# Designing a nanobody against a Streptomyces PucR helix-turn-helix protein

The target is a PucR C-terminal helix-turn-helix domain-containing protein from Streptomyces.

Target sequence: MRRAGQALRVPVRAGLGDVVPEVAEVRGSREDADLVLRVLGPEETVAAMEEVRARAVLLRLSELLGERRELAAGAWRDIMAYDAGHGTDYARTLVCWLDAGCDMARAARLLAVHPNTCRYRLRQARAQLGIDLDDPDERLVLWLQLRTLAGLRGANA

Starting nanobody, numbered sequentially along the chain: DVQLQESGGGSVQAGGSLTLSCTASGLTDDRYITGWYRQAPGKERELIATINKSGTEAYKDSVQGRFIITRDNTGDNTKSTVTLQMNRLKPEDTAVYYCNTRRPLSRSGTWGQGTRVTVSS

Co-folded model of the target and the binder:
């Protein structure tokens, strides 16, 4: 298996605005080049697949999850509805905590709150919504759905 | 098939105590999370306390410090008994109380039949 992990680069030529993704020479997968272009931000100029692979994977997972009702169901919808109905910030708090590797101090810094505030919010999310944050499968699926279906990130959410 | 048997409800004066019990059978492993819910007349059913496989407890603010959830399931992964000790009861605690036990990621789980609790002033 010789082709695993091959990078595909999308070179950019200088032009109006300096940020114009283009394909100068493509001998790899056209599908990979198209995927890279879909995940690049408006100010990004060049990327290889390995540089944006996580974003590409999340984009494709977001599409799959959004197309399958059974995969889009779950606690993330309840959290978003609860926040909307009560003016709480549990969804962002959970994403910040999960993005921080479940480190309370890092999550609190991302949220710009005291760690005790962050602990309180997580306890309330468990108490109000019955989420089992100690179960690794429940954490992983919740994290994935918040990042993809809800489009949230801990930084700059 | 998971089956739940609830017990312990009844009437009590404000300030009193009651203990609810939820015995689950037919469990397939030790990963179930159990929650107590209540539904007051004219209100939606609300979660008030949970306990997971690690023994981590969570409580709604309105019952924090008054209610205690515990689980006794050592030795037999097919059965579990979860209790809710309700202290310093108030008239606003009057409701039908339900236990629910579920596997991780499941939202539906198995529900108990409901146990009425009445707190008179």
């Amino acid at each position: 298996m010789r082709r695993a992990g091959q990078a595909l680069r999308v070179p950019v030529r200088a032009g109006l605005g300096d940020v114009v993704p283009e394909v100068a020479e493509v001998r790899g997968s056209r599908e990979d080049a198209d995927l890279v272009l879909r995940v690049l931000g408006p100010e990004e100029t060049v990327a290889a697949m390995e540089e944006v692979r996580a974003r590409a994977v999340l984009l494709r997972l977001s599409e799959l999850l959004g197309e399958r009702r059974e995969l889009a169901a779950g606690a993330w919808r309840d959290i978003m509805a609860y926040d909307a109905g009560h003016g709480t910030d549990y969804a962002r708090t959970l994403v910040c905590w999960l993005d921080a590797g479940c480190d309370m101090a890092r999550a609190a810094r991302l949220l710009a709150v005291h760690p005790n505030t962050c602990r309180y919010r997580l306890r309330q999310a468990r108490a109000q919504l019955g989420i089992d944050l100690d179960d690794p499968d429940e954490r992983l699926v919740l994290w994935l759905q918040l990042r993809t279906l809800a489009g949230l990130r801990g930084a700059n959410a | 098939d998971v089956q739940l048997q609830e017990s312990g409800g009844g009437s009590v004066q404000a300030g009193g105590s009651l203990t609810l019990s939820c015995t689950a059978s037919g469990l397939t492993d030790d990963r179930y999370i159990t929650g107590w819910y209540r539904q007051a007349p004219g209100k939606e059913r609300e979660l008030i306390a949970t306990i997971n496989k690690s023994g981590t407890e969570a409580y709604k603010d309105s019952v924090q410090g008054r209610f205690i959830i515990t689980r006794d399931n050592t030795g037999d992964n097919t059965k579990s008994t979860v209790t809710l000790q309700m202290n310093r009861l108030k008239p606003e605690d009057t409701a039908v109380y339900y236990c629910n036990t579920r596997r991780p990621l499941s939202r539906s789980g198995t529900w108990g039949q409901g146990t009425r609790v009445t707190v008179s002033s």

All structures and binding effects here are computational predictions, not experimental measurements.

## Candidate 1: Y59R

Our model estimates that Y59R greatly diminishes binding. The binder's Tyr59, in CDR2, only grazes target Ala127, yet with arginine there the nanobody has no reliable docked position. So light a contact does not explain the loss. The starting design remains the running best.

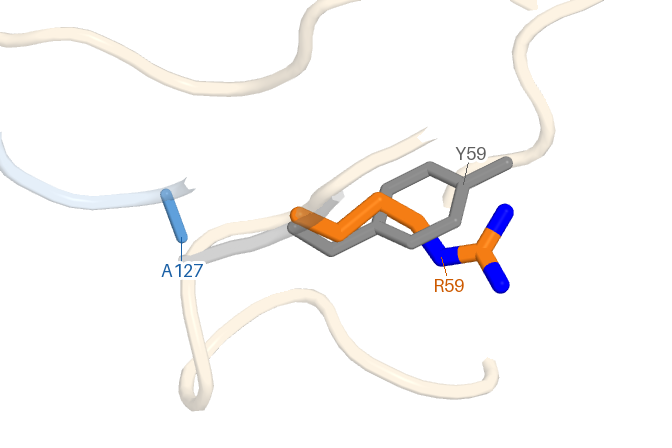
Y59R overlaid on the earlier pose beside target Ala127, with the old side chain in gray, the new one in orange and target residues in blue. Here and below, any dashes link polar atoms that lie close in one sampled model; a bond that most other predictions lack is treated as absent in the text.

## Candidate 2: N52G and L105F

Binding after N52G and L105F is predicted to be much weaker. In CDR2, Asn52 hydrogen-bonds to target Asp132 and Asp134. In CDR3, Leu105 rests against target Asp137, Glu138 and Val141, and its backbone hydrogen-bonds to Glu138.

The mutant has no dependable pose. Glycine removes a polar side chain and phenylalanine adds bulk, so either could be responsible. Neither is kept.

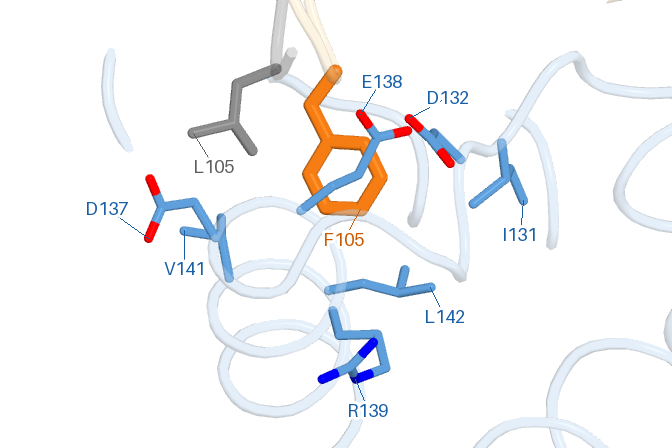
L105F overlaid on the earlier pose, with target residues including Asp137, Glu138 and Val141.

## Candidate 3: T56R

Introducing T56R is expected to raise binding to the target. Thr56, in CDR2, makes a hydrogen bond to target Asp134. Arginine forms a salt bridge with that aspartate and lies against both it and target Arg126.

This brings two positive charges close together, but the ion pair and added packing appear to outweigh the repulsion. The candidate becomes the running best.

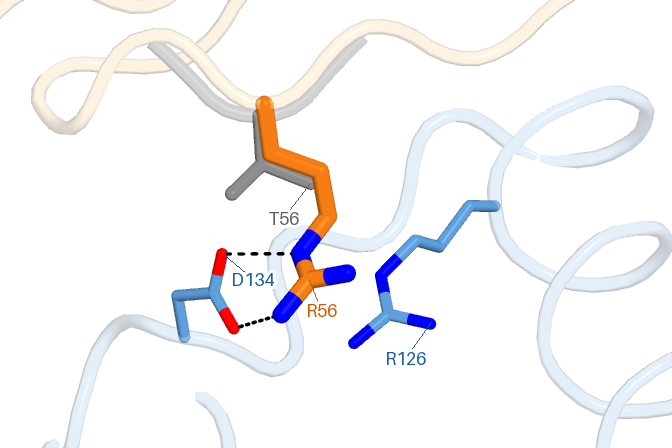
T56R with target Arg126 and Asp134.

## Candidate 4: K53M and R56K

Our model estimates that K53M with R56K sharply diminishes binding. At CDR2 position 53, neither lysine nor methionine makes lasting contact with the target. At position 56, lysine keeps the positive charge but loses the salt bridge, only brushing target Arg126 and Asp134.

Arginine's broad guanidinium group may suit this spot better than lysine's amine, although K53M could also contribute. Both mutations are dropped.

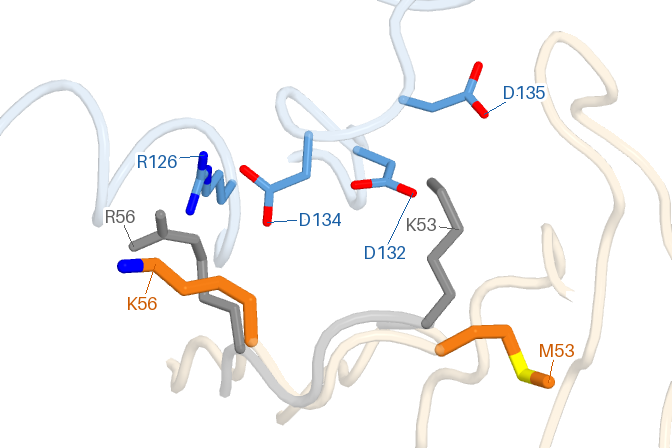
R56K and K53M with target Arg126, Asp132, Asp134 and Asp135.

## Candidate 5: I33T and R56Y

Binding after I33T and R56Y is predicted to be far weaker. Ile33, in CDR1, sits against target Asp132, and threonine offers less nonpolar surface. Tyrosine cannot reproduce Arg56's salt bridge to target Asp134. No convincing complex emerges, and we cannot apportion the loss between the two. The running best stands.

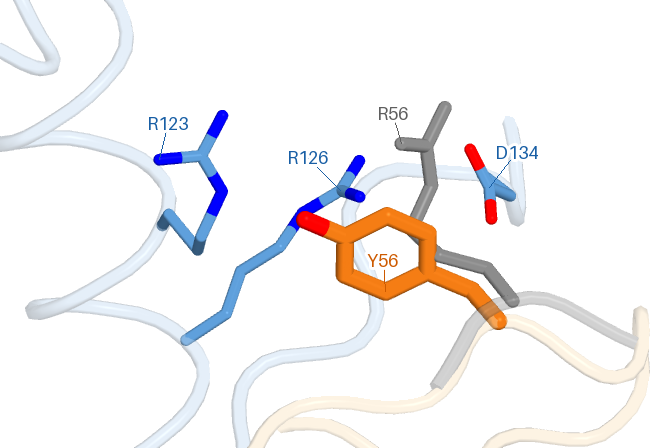
R56Y with target Arg123, Arg126 and Asp134.

## Candidate 6: N52K

Introducing N52K is expected to lower binding substantially. A positive charge might seem a natural partner for target Asp132 and Asp134, but replacing the asparagine that bonds to both leaves the pose uncertain. The site probably depends on the reach and geometry of a short amide, so Asn52 stays.

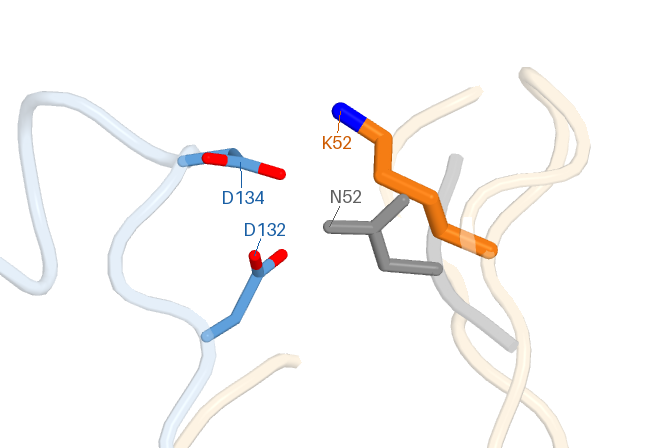
N52K overlaid on the earlier pose, with target Asp132 and Asp134.

## Candidate 7: R56T and P104S

Our model estimates that R56T with P104S diminishes binding. Returning to threonine trades Arg56's salt bridge and packing for a hydrogen bond to target Asp134. In CDR3, Pro104 leans on target Asp135, whereas serine hydrogen-bonds to it.

Candidate 3 makes the reversion the likelier cause, though this pair alone cannot show that. Neither mutation is carried forward.

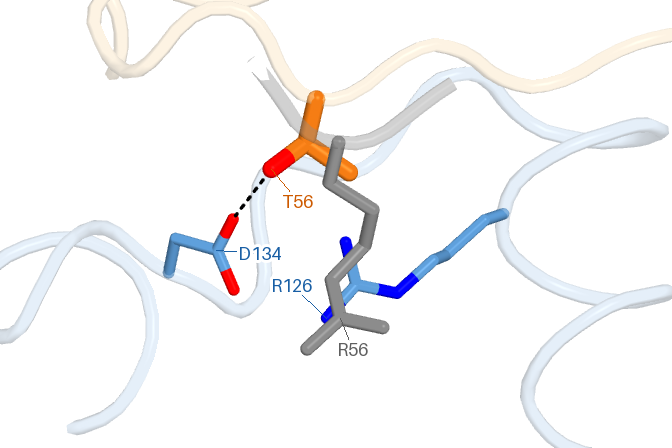
R56T with target Arg126 and Asp134.

## Candidate 8: P104S

Binding after P104S alone is predicted to be about the same. Serine again exchanges proline's packing for a hydrogen bond to target Asp135, apparently an even trade. This points to R56T as the source of the loss in candidate 7. The running best keeps Pro104.

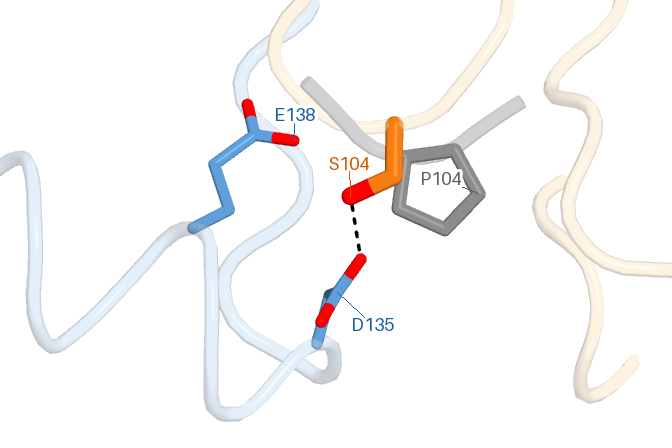
P104S with target Asp135 and Glu138.

## Candidate 9: A58V

Introducing A58V is expected to lower binding sharply. Ala58, in CDR2, nestles against Arg126 and Ala127 on a target helix. With valine, the model cannot place the nanobody confidently. There is probably too little room for two extra methyl groups, and alanine is retained.

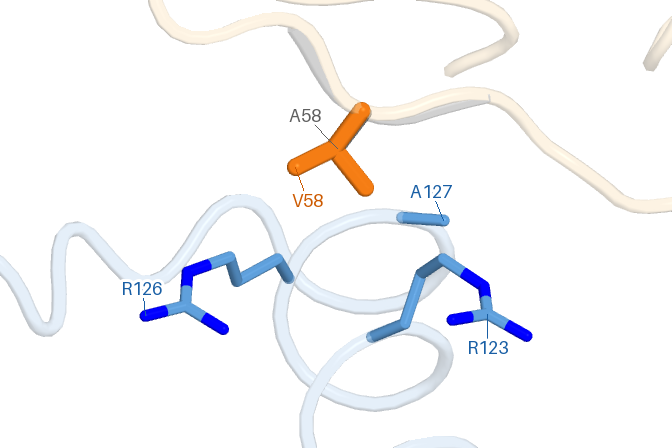
A58V overlaid on the earlier pose, with target Arg123, Arg126 and Ala127.

## Candidate 10: K53H

Our model estimates that K53H greatly diminishes binding. Lys53 has no persistent target contact, yet histidine leaves the docking unresolved, so contacts offer no explanation. Lysine might help through longer-range attraction to the target's aspartates or by supporting CDR2. Its loss may therefore have mattered in candidate 4 too. Lys53 stays.

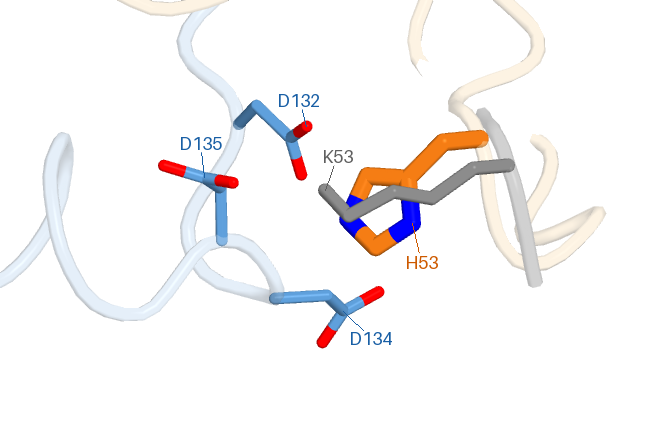
K53H with target Asp132, Asp134 and Asp135.

## Candidate 11: I33L

Binding after I33L is predicted to be stronger. Both side chains pack against target Asp132, so the gain is not explained by a new contact. Leucine is the same size as isoleucine but branches farther from the backbone, which may fit this target loop better. The running best now carries I33L and T56R.

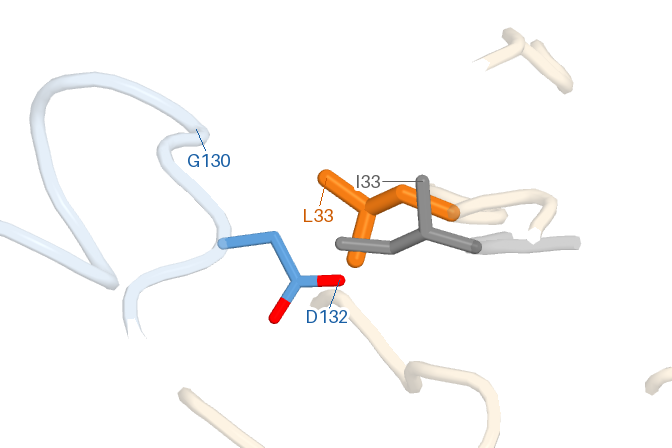
I33L with target Gly130 and Asp132.

## Candidate 12: L33G

Introducing L33G is expected to lower binding severely. Glycine removes the side chain that lies against target Asp132, and no trustworthy pose remains. Together with candidate 11, this suggests that position 33 needs a well-shaped nonpolar group to fill the space. Leu33 is kept.

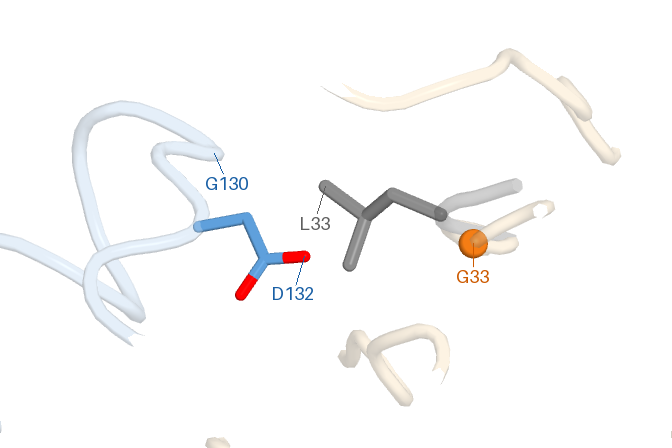
L33G overlaid on the earlier pose, with target Gly130 and Asp132.

## Candidate 13: N52Y

Our model estimates that N52Y diminishes binding. Tyrosine hydrogen-bonds to the backbone of target Arg126 and Ile131 and packs against those residues, Gly130 and Asp132. However, asparagine's hydrogen bonds to target Asp132 and Asp134 disappear. In CDR3, Arg102 loses its salt bridge to target Glu138, and Leu105 loses its backbone bond to the same residue.

The large ring may shift the nanobody, gaining local contacts at the expense of others. Asn52 is retained.

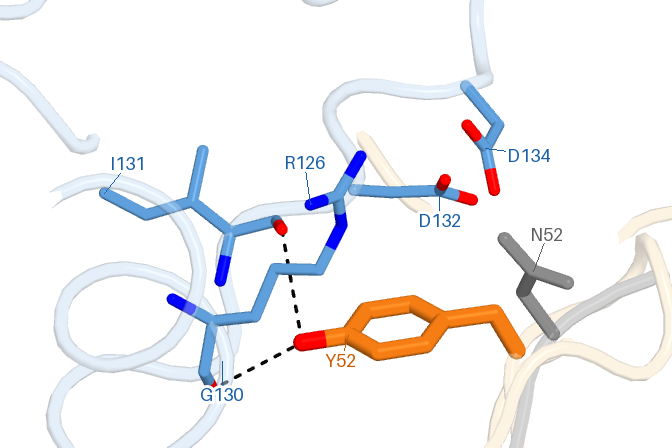
N52Y with target Arg126, Gly130, Ile131, Asp132 and Asp134.

## Candidate 14: R102G

Binding after R102G is predicted to be weaker. Arg102 links the backbone of target Gly130, through a hydrogen bond, with target Glu138, through a salt bridge. Glycine keeps neither contact.

The interface also rearranges. Binder Leu33 gains packing on target Gly130 and Ile131, and Pro104 moves from target Asp135 to Ala75. Hydrogen bonds from binder Ser54 to target Asp134 and from Leu105's backbone to target Glu138 are lost. Arg102 seems to hold its neighbors in place, and it stays.

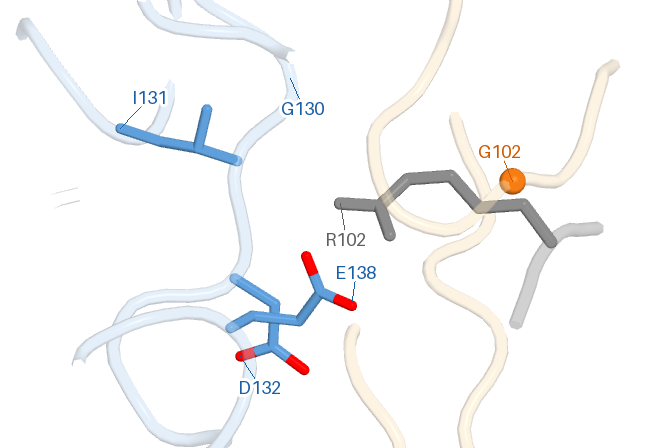
R102G with target Gly130, Ile131, Asp132 and Glu138.

## Candidate 15: R31I and L105M

Introducing R31I and L105M is expected to lower binding markedly. Arg31, in CDR1, forms salt bridges with target Asp135 and Asp137, which isoleucine cannot make. Methionine puts a more flexible chain where Leu105 meets target Glu138 and Val141.

The model settles on no reliable pose. The lost charge is a plausible cause, but neither mutation is tested alone, and both are discarded.

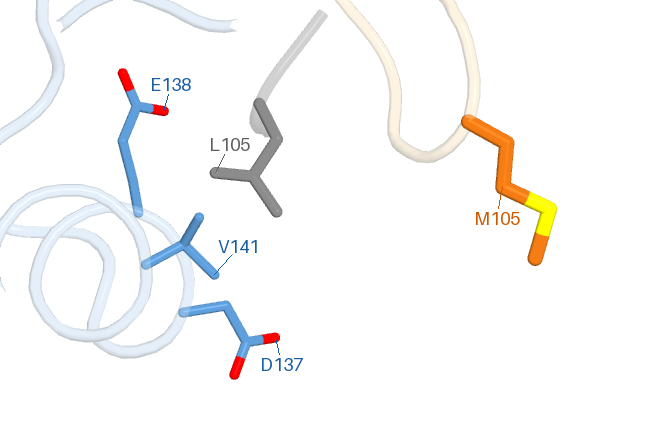
L105M overlaid on the earlier pose, with target Asp137, Glu138 and Val141.

## Candidate 16: S54N and L105V

Our model estimates that S54N with L105V boosts binding. In CDR2, Ser54 hydrogen-bonds to target Asp134, while asparagine makes only glancing contact. Val105 preserves the backbone bond to target Glu138 and the packing on Glu138 and Val141. It also meets target Asp137, a contact Leu105 lacks in the running best.

The compact valine may sit more snugly, but the gain can be credited only to the pair. Both mutations are kept.

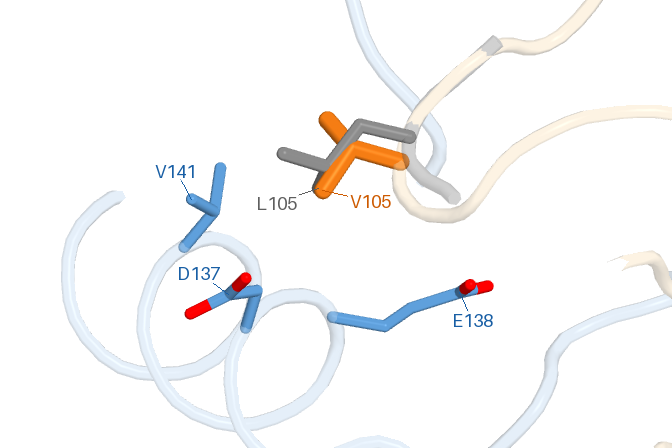
L105V with target Asp137, Glu138 and Val141.

## The best design

Candidate 16 is the best overall, carrying I33L, S54N, T56R and L105V. It is predicted to bind far better than the starting nanobody, with moderate confidence in the modelled interface.

Final sequence: DVQLQESGGGSVQAGGSLTLSCTASGLTDDRYLTGWYRQAPGKERELIATINKNGREAYKDSVQGRFIITRDNTGDNTKSTVTLQMNRLKPEDTAVYYCNTRRPVSRSGTWGQGTRVTVSS

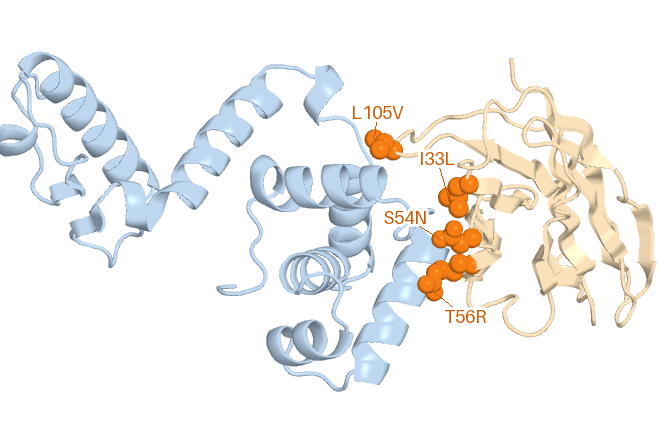
The whole final complex, with the target in pale blue, the binder in pale orange and side chains that differ from the start as orange spheres.

## What this target wants from a binder

The predictions favor arginines facing the target's acidic residues: binder Arg31 with Asp135 and Asp137, Arg56 with Asp134, and Arg102 with Glu138. They also favor a short amide, binder Asn52, between target Asp132 and Asp134, and keeping Lys53 despite its lack of steady contact.

For packing, they favor leucine at binder position 33 against target Gly130 and Asp132, and alanine at 58 against target Arg126 and Ala127. Valine at 105, by target Val141, is favored in combination with Asn54. Position 104 accepts proline or serine.

Other modelled contacts are never varied, so their importance is untested. Binder Arg107 pairs with target Asp78, while framework Lys60 hydrogen-bonds to target Gln128, and framework Asp61 to target Tyr120 and Gln124.

The predictions argue against glycine at binder positions 33 and 102, longer or bulkier side chains at 52 and 58, and arginine at 59. Even on this acidic surface, positive charge appears to help only where the side chain also fits.